# Side-chain changes in a nanobody against a Methylobacterium YARHG domain-containing protein

Target sequence: MAAAASIVLAGTLPALAQSCDELWYQRNLIYKEAGYCFKTANAIRSFGNAGCRFDNQADVPLSARDRAEVDSIRSMERSMRCAP

Starting nanobody (VHH): QVQLQESGGGLVQPGGSLRLSCIASGRTSSIRNVGWFRQVPGKERTFVSGIRWSSGISYYVNSVKGRFTISRDRAKNTVYLQMNSLKPEDTAVYYCAANTGRILYDYWGQGTQVTVSS

Here is the predicted structure of the unmutated complex.
């Protein structure tokens, strides 16, 4: 039996987000800062609703930069098959 | 453009505490988020906690909630990770990282070793 445990480190991905949780965090942080009133228990526990102003996500006034960030995060979430 | 330097790692017994520091220099006004990551040899680097530089809003992975606290001091360009109730499974090299205009963390420190053992 050959113990070919040659662990080939194909290189780390130090610049990439490492998990669906981190992507979820970054996306919802943008909404928190923009005043969104979260609906799910997990988001409320993580960020709270103190001072929130917008009950509908579509009404949240995101800057062009923040909208582009959200779109990029959602694209990464899809490619990683993160839970919707 | 941004340089990060960690400190505060060491050897500690289970149940103990450590405070990690991450000092930023260079174009620090461009920083959007700072995060702490950890890596056990032979495994992927994993996210631990993050903080939005401007607002101070923070996030924690479930395995560290209630035990770790991330904070920042903008006057000192420093992010802290207070680690309480440490467990052997927290043993890793801890890296701080920053992003500026992209989602991905572009700038990384050299890492600081945290070892939790009796």
């Amino acid at each position: 039996m050959a113990a070919a445990a040659s662990i080939v480190l194909a290189g780390t991905l130090p610049a990439l987000a490492q998990s669906c949780d981190e992507l979820w965090y970054q996306r919802n942080l943008i909404y928190k800062e923009a005043g969104y009133c979260f609906k799910t228990a997990n988001a409320i526990r993580s960020f709270g609703n103190a001072g929130c102003r917008f009950d509908n996500q579509a009404d949240v006034p995101l800057s062009a930069r923040d909208r582009a960030e959200v779109d990029s995060i959602r694209s990464m979430e899809r490619s990683m098959r993160c839970a919707p | 453009q941004v340089q990060l330097q960690e400190s505060g790692g060491g050897l500690v017994q289970p149940g103990g505490s450590l405070r990690l520091s991450c000092i930023a220099s260079g174009r620090t006004s461009s920083i959007r988020n700072v995060g702490w990551f950890r890596q056990v040899p032979g495994k992927e680097r994993t996210f631990v906690s993050g903080i939005r530089w401007s607002s101070g809003i923070s996030y924690y992975v479930n395995s560290v909630k209630g035990r770790f606290t991330i904070s920042r001091d903008r006057a000192k360009n420093t992010v802290y990770l207070q680690m309480n109730s440490l467990k052997p499974e927290d043993t890793a090299v801890y890296y701080c990282a920053a992003n500026t205009g992209r989602i991905l963390y572009d700038y990384w420190g050299q890492g600081t070793q945290v070892t939790v053992s009796s």

The target was a YARHG domain-containing protein from Methylobacterium, possibly just one domain of it. The site was mostly helical, with the target's Trp24, Tyr25 and Leu29 offering aromatic and aliphatic surface among the acidic Asp21, Glu22 and Glu33. A second stretch included Glu69, Ser72 and Ile73. Numbering here is sequential along each chain and does not follow an antibody scheme.

In the starting design, CDR2 lay against target residues from Trp24 to Glu33, as well as Ser46 and Phe47. CDR3 reached Glu22, Gln26 and the surface around Ile73, while CDR1 met Asp66 and Glu69. The nanobody's framework also took part, with its own Phe47 against target Glu22 and its Trp108 against target Pro14.

All structures and binding outcomes below were computed predictions, not measurements. In each trial, a script made one or more changes to the current lead, meaning the best design up to that point.

## Trial 1: R32K

Arg32 in CDR1 formed salt bridges with target Asp66 and Glu69, but also sat near the like-charged Arg65. Changing it to lysine was predicted to be neutral, and the starting design remained the current lead.

Lys32 found no lasting partner, and binder Ile103 lost its backbone hydrogen bond to target Gln26. The arginine's salt bridges were apparently worth little, perhaps because repulsion from Arg65 offset them.

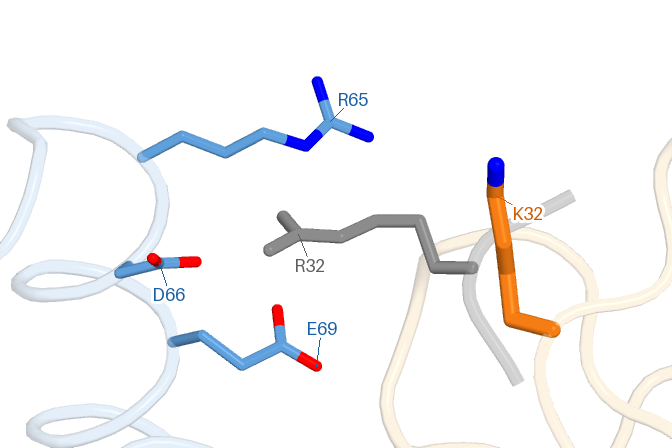
R32K beside target Arg65, Asp66 and Glu69, with the old side chain in gray, the new one in orange and target residues in blue. Here and below, any dashes link polar atoms that lie close in one sampled model; only those that persist from model to model count as bonds in the text.

## Trial 2: G50P/I103R

Gly50 in CDR2 only grazed target Tyr25. Ile103 in CDR3 rested against target Ser72, Ile73 and Met76 and made a backbone hydrogen bond to Gln26. The double change ranked better and became the current lead.

Pro50 packed against Tyr25, while Arg103 made a salt bridge with Glu69, a backbone hydrogen bond to Gln18, and contacts with Gln26 and Met76. Binder Phe47 and Tyr59 both picked up target Asp21. In exchange, binder Arg32 lost its bridge to Asp66, and CDR2 lost some contact with Glu33. Both a ring against Tyr25 and a positive charge near Glu69 made chemical sense, but this trial could not separate them.

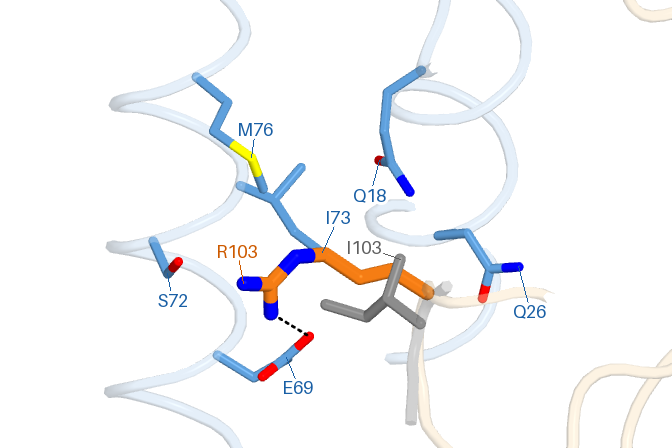
I103R among target Gln18, Gln26, Glu69, Ser72, Ile73 and Met76, with the old binder laid onto the new pose.

## Trial 3: N99H/R103Q

In CDR3, Asn99 lightly brushed target Gln26, and Arg103 held the Glu69 salt bridge along with contacts to Gln18, Gln26 and Met76. The variant ranked about level with the current lead and was not kept.

The pose shifted, leaving His99 in only marginal contact and Gln103 without a steady partner. Binder Leu104 gained packing on target Gln26, while Tyr59 lost its hydrogen bond to target Asp21. This suggested that the Arg103 salt bridge was dispensable, although the rearrangement may have compensated.

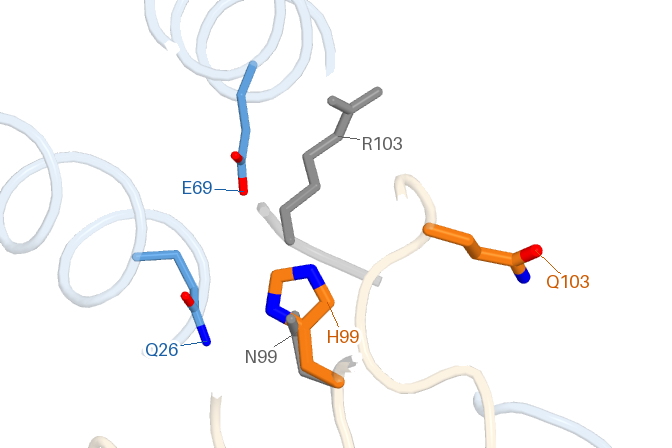
N99H/R103Q near target Gln26 and Glu69, with the old binder laid onto the new pose.

## Trial 4: I57N

Ile57 in CDR2 lay against the target's Lys32 and Phe47 and made a backbone hydrogen bond to Tyr25. Asparagine was predicted to be strongly deleterious and was dropped.

The variant could not be placed reliably on the target. A likely reason was that a small polar amide poorly matched an aromatic ring and the hydrocarbon stem of a lysine.

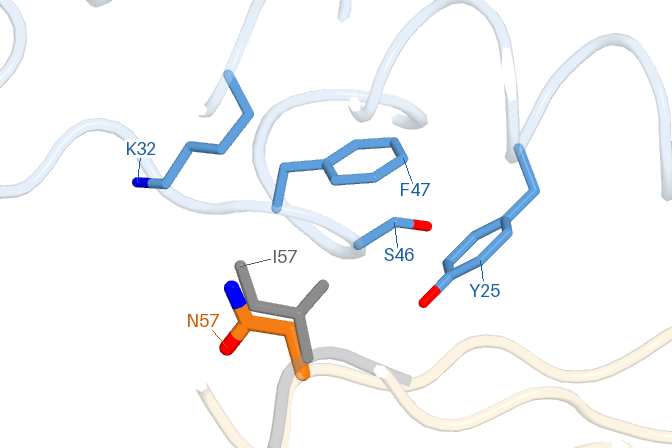
I57N laid onto the earlier design's pose, near target Tyr25, Lys32, Ser46 and Phe47.

## Trial 5: R32Y

In the current lead, binder Arg32 no longer had a consistent contact with the target. Tyrosine in its place ranked far better and was carried forward.

Tyr32 packed against target Leu29 and hydrogen-bonded to Glu33, while framework Trp108 let go of target Pro14. Tyrosine probably suited this mixed patch because its ring could cover the leucine while its hydroxyl reached the carboxylate one helical turn away.

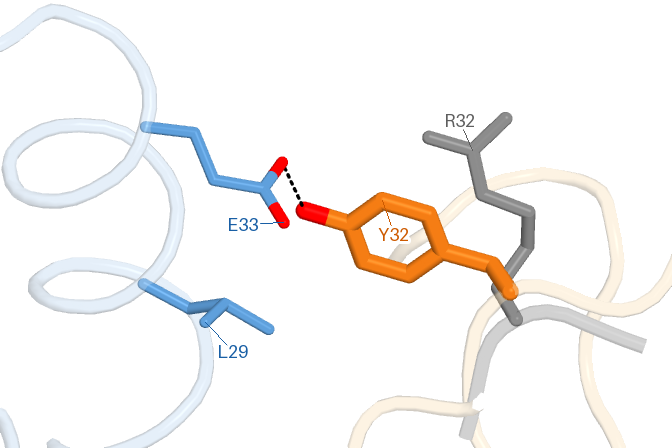
R32Y with target Leu29 and Glu33.

## Trial 6: Y32Q/P50D

Binder Tyr32 engaged target Leu29 and Glu33, and Pro50 sat against target Tyr25. Replacing both was expected to reduce affinity sharply, so the current lead stood.

No dependable binding pose emerged. Losing the ring over Leu29 and putting a carboxylate near an already acidic helix were both plausible costs, and either could have dominated.

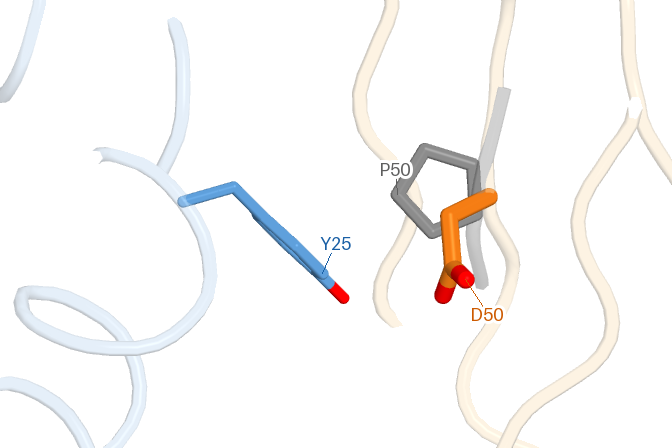
P50D beside target Tyr25.

## Trial 7: Y59L

Tyr59 in CDR2 hydrogen-bonded to target Asp21 and lay against Asp21, Trp24 and Tyr25. The leucine variant ranked far worse and was discarded.

Its placement on the target was uncertain. Leucine remained hydrophobic but offered neither a hydroxyl for the aspartate nor a flat face for the aromatic pair, which suggested that nonpolar bulk alone was not enough.

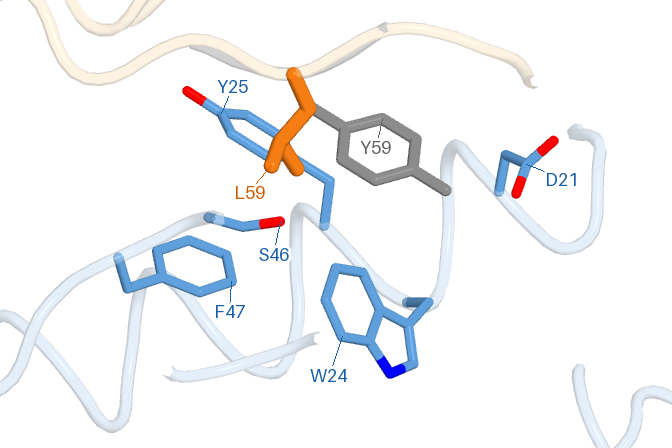
Y59L laid onto the earlier design's pose, near target Asp21, Trp24 and Tyr25.

## Trial 8: P50G

This change returned binder Pro50, which rested on target Tyr25, to the original glycine. The reversion was predicted to destabilize the complex severely, and proline stayed.

The prediction did not settle on a pose. As a single change, it showed that proline mattered in its own right in this background, perhaps by filling the space beside Tyr25, restricting the backbone, or both.

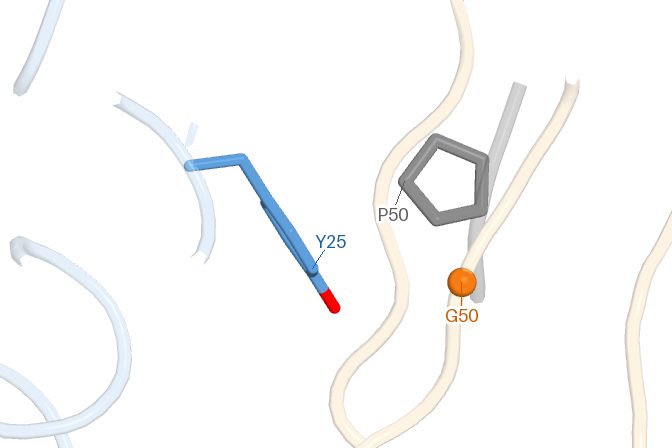
P50G beside target Tyr25.

## Trial 9: P50V/I51M

Binder Pro50 packed against target Tyr25, which the adjacent Ile51 hardly reached. Together these changes ranked worse, and neither was retained.

Val50 kept the Tyr25 packing and Met51 stayed peripheral. Binder Asn33 gained contacts with Tyr25 and Tyr59 met target Ser46, but Val61 lost target Asp21. The contacts did not clearly explain the decline, which could have come from losing proline's rigidity or from the methionine.

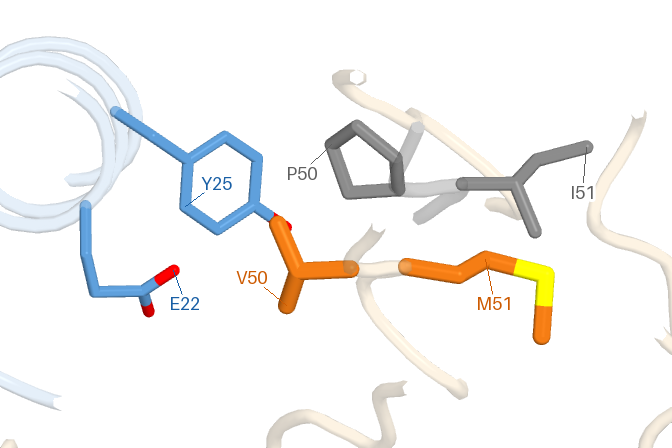
P50V/I51M near target Glu22 and Tyr25.

## Trial 10: Y32Q/S58G

Binder Tyr32 contacted target Leu29 and Glu33, whereas Ser58 in CDR2 only skimmed Tyr25 and Ser46. The pair was predicted to be highly deleterious and was rejected.

There was no reliable pose to inspect. Glutamine could not supply an aromatic ring, but glycine might also have loosened CDR2, so the loss could not be assigned to one change.

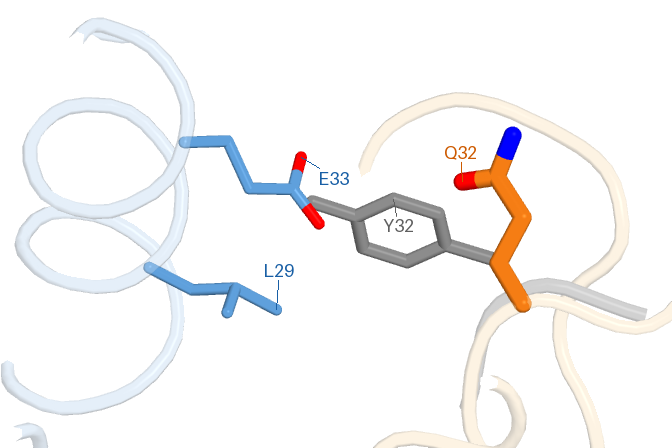
Y32Q with target Leu29 and Glu33.

## Trial 11: R102K

Arg102 in CDR3 formed a salt bridge with target Asp66. Lysine was expected to leave affinity essentially unchanged, and the current lead kept arginine.

Lys102 preserved the bridge, packed against Asp66 and added a backbone hydrogen bond to target Gln26. Either positive side chain seemed adequate, and the added contacts brought no evident benefit.

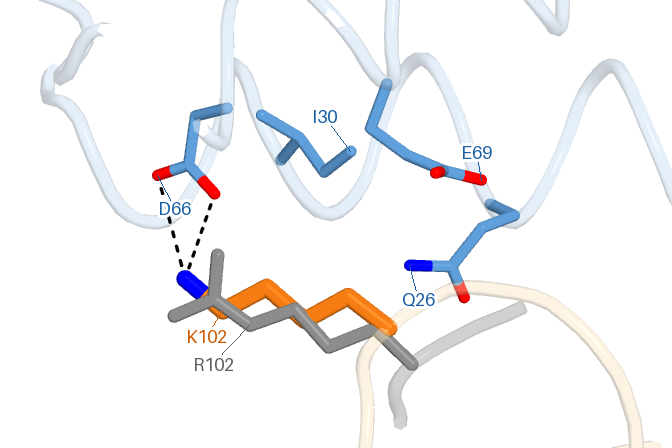
R102K among target Gln26, Ile30, Asp66 and Glu69.

## Trial 12: P50M/L104Q

Binder Pro50 lay on target Tyr25, and Leu104 in CDR3 had only a glancing contact with Gln18. This variant ranked far worse and was set aside.

In a shifted pose, Met50 met target Gln26, while Gln104 hydrogen-bonded to Glu69 and touched Met76. Binder Tyr32 left Leu29 and Glu33 for Ile30 and Arg65, and framework Phe47 lost target Asp21. Whichever change drove the movement, the new contacts apparently did not replace those given up.

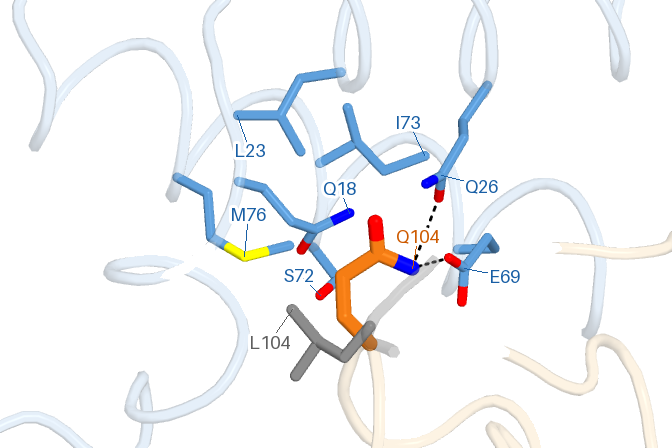
L104Q with target residues including Gln18, Gln26, Glu69 and Met76.

## Trial 13: I57R

Binder Ile57 was nestled against the target's Leu29, Lys32 and Phe47, with a backbone hydrogen bond to Tyr25. Arginine was expected to reduce affinity greatly and was not adopted.

No convincing pose was found. A long, charged side chain probably fitted this largely nonpolar patch badly, especially beside target Lys32. Together with I57N, this pointed to a need for hydrophobic packing.

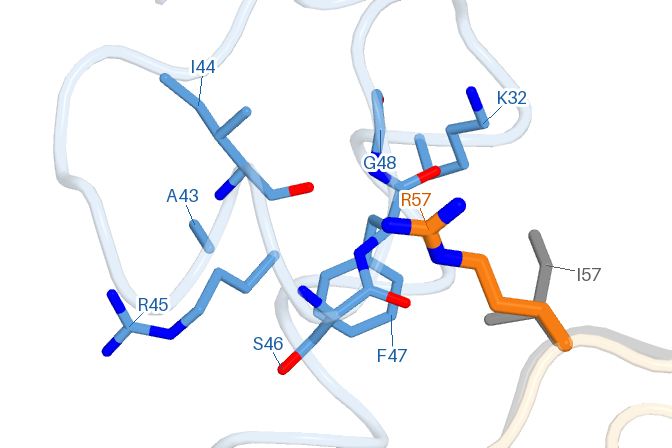
I57R laid onto the earlier design's pose, near target Lys32 and Ala43 through Gly48.

## Trial 14: R52I

Arg52 in CDR2 formed a salt bridge with target Glu33, lay along Leu29 and made a backbone hydrogen bond to Tyr25. Isoleucine was predicted to destabilize the complex, so arginine remained.

Ile52 made only faint contacts and the pose moved. Despite some gains elsewhere, binder Tyr32 lost its hydrogen bond to Glu33, and Ile57 lost its backbone bond to Tyr25 and its packing on target Lys32. Arginine's reach and charge likely helped hold its neighbours in position.

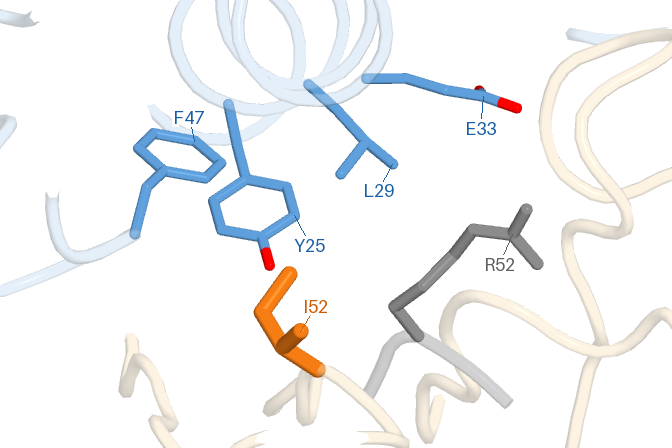
R52I with target Tyr25, Leu29, Glu33 and Phe47.

## Trial 15: Y105F

Tyr105 in CDR3 packed against target Glu22, without the hydrogen bond it had made in the starting design. Removing its hydroxyl was predicted to be beneficial, and this variant became the current lead.

Phe105 kept the Glu22 contact. Binder Asn33 gained a hydrogen bond and packing with target Tyr25, and Arg103 packed against Gln18. Meanwhile, binder Ile57 lost its backbone bond to Tyr25 and Arg102 its bridge to Asp66. A hydroxyl with no target partner may have been costly to bury, though the gain could also have come from these surrounding adjustments.

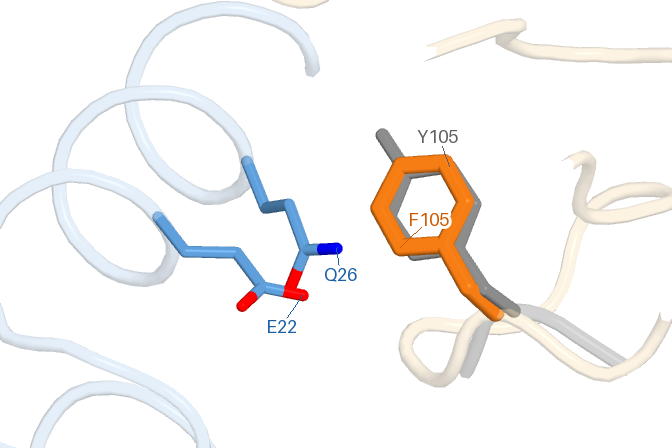
Y105F beside target Glu22 and Gln26.

## Trial 16: R102K

Binder Arg102 now had no persistent contact with the target. Lysine ranked about the same and was not carried forward.

Lys102 was equally unengaged. With or without the Asp66 salt bridge, the two basic residues appeared interchangeable.

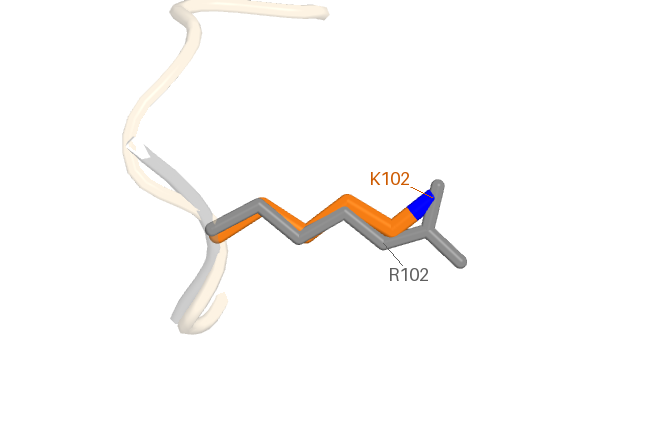
R102K, with no target residue close enough to be drawn.

## Trial 17: Y32M

Binder Tyr32 still covered target Leu29 and hydrogen-bonded to Glu33. Methionine was predicted to be strongly deleterious, and tyrosine was retained.

Met32 held no steady contact, and neighbouring Asn33 lost its packing on target Tyr25. This single change supported the idea that the position needed a rigid ring with a polar tip, which a flexible hydrophobic chain could not imitate.

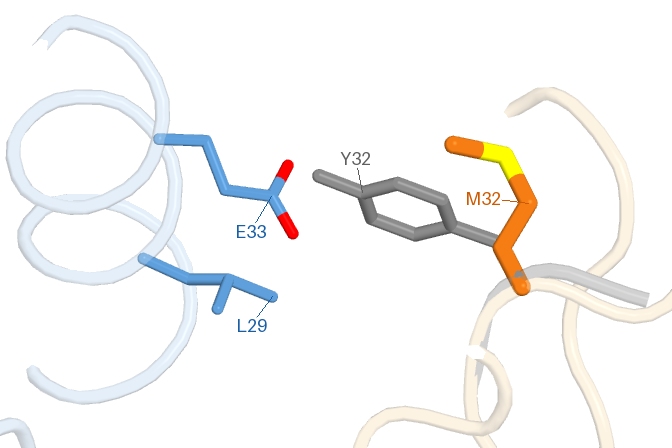
Y32M with target Leu29 and Glu33.

## Trial 18: P50G

Binder Pro50, still against target Tyr25, was reverted to glycine, this time with Phe105 present. The variant ranked far worse, leaving the current lead unchanged.

Gly50 scarcely reached Tyr25 and the pose shifted. Binder Asn33 lost its hold on Tyr25, and Tyr59 lost its hydrogen bond to target Asp21. Proline therefore seemed to support contacts beyond its own.

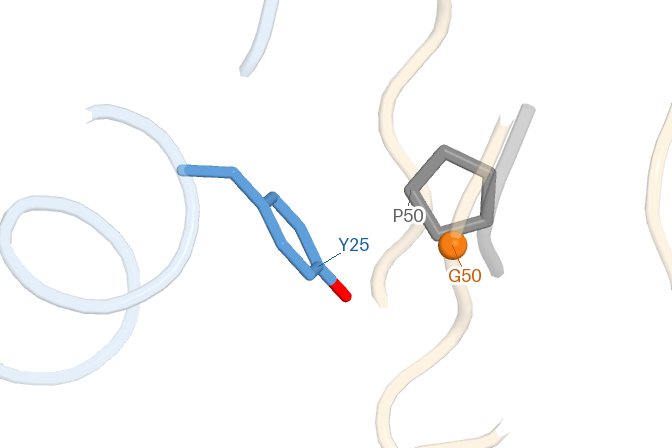
P50G beside target Tyr25.

## The resulting design: R32Y/G50P/I103R/Y105F

The best design overall came from trial 15 and combined the changes kept in trials 2, 5 and 15. It ranked far better than the start, and its interface was predicted with confidence.

Final sequence: QVQLQESGGGLVQPGGSLRLSCIASGRTSSIYNVGWFRQVPGKERTFVSPIRWSSGISYYVNSVKGRFTISRDRAKNTVYLQMNSLKPEDTAVYYCAANTGRRLFDYWGQGTQVTVSS

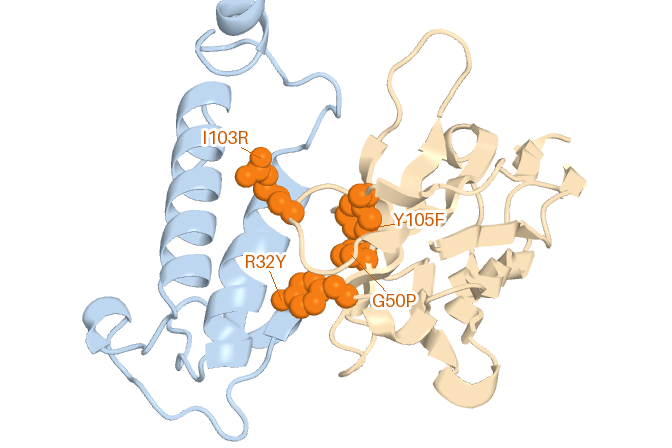
The whole final complex, with the target in pale blue, the binder in pale orange and the side chains of R32Y/G50P/I103R/Y105F as orange spheres.

## What this target wanted from a binder

The predictions favored covering target Trp24, Tyr25 and Leu29 while hydrogen-bonding to the acids on either side. Binder Tyr32 and Tyr59 each did both jobs, reaching Glu33 and Asp21 respectively. CDR2 also did best with compact, rigid Pro50 against Tyr25, long, positive Arg52 reaching Glu33, and hydrophobic Ile57 against the target's Leu29, Lys32 and Phe47.

At binder position 105, phenylalanine was preferred to tyrosine against target Glu22. Binder Asn33, Phe47 and Val61 added contacts but were never varied. CDR3 seemed more tolerant at 102, where lysine matched arginine, and at 103, where arginine was well connected but never shown to be beneficial alone.

The predictions disfavored replacing either interface tyrosine, putting glycine at 50, placing polar or charged residues at 57, and swapping Arg52 for a shorter hydrophobic side chain. Aspartate, valine and methionine at 50 also ranked lower, though each came with a second change. New contacts elsewhere did not make up for disturbing the binder's modelled grip on the helix from Asp21 to Glu33.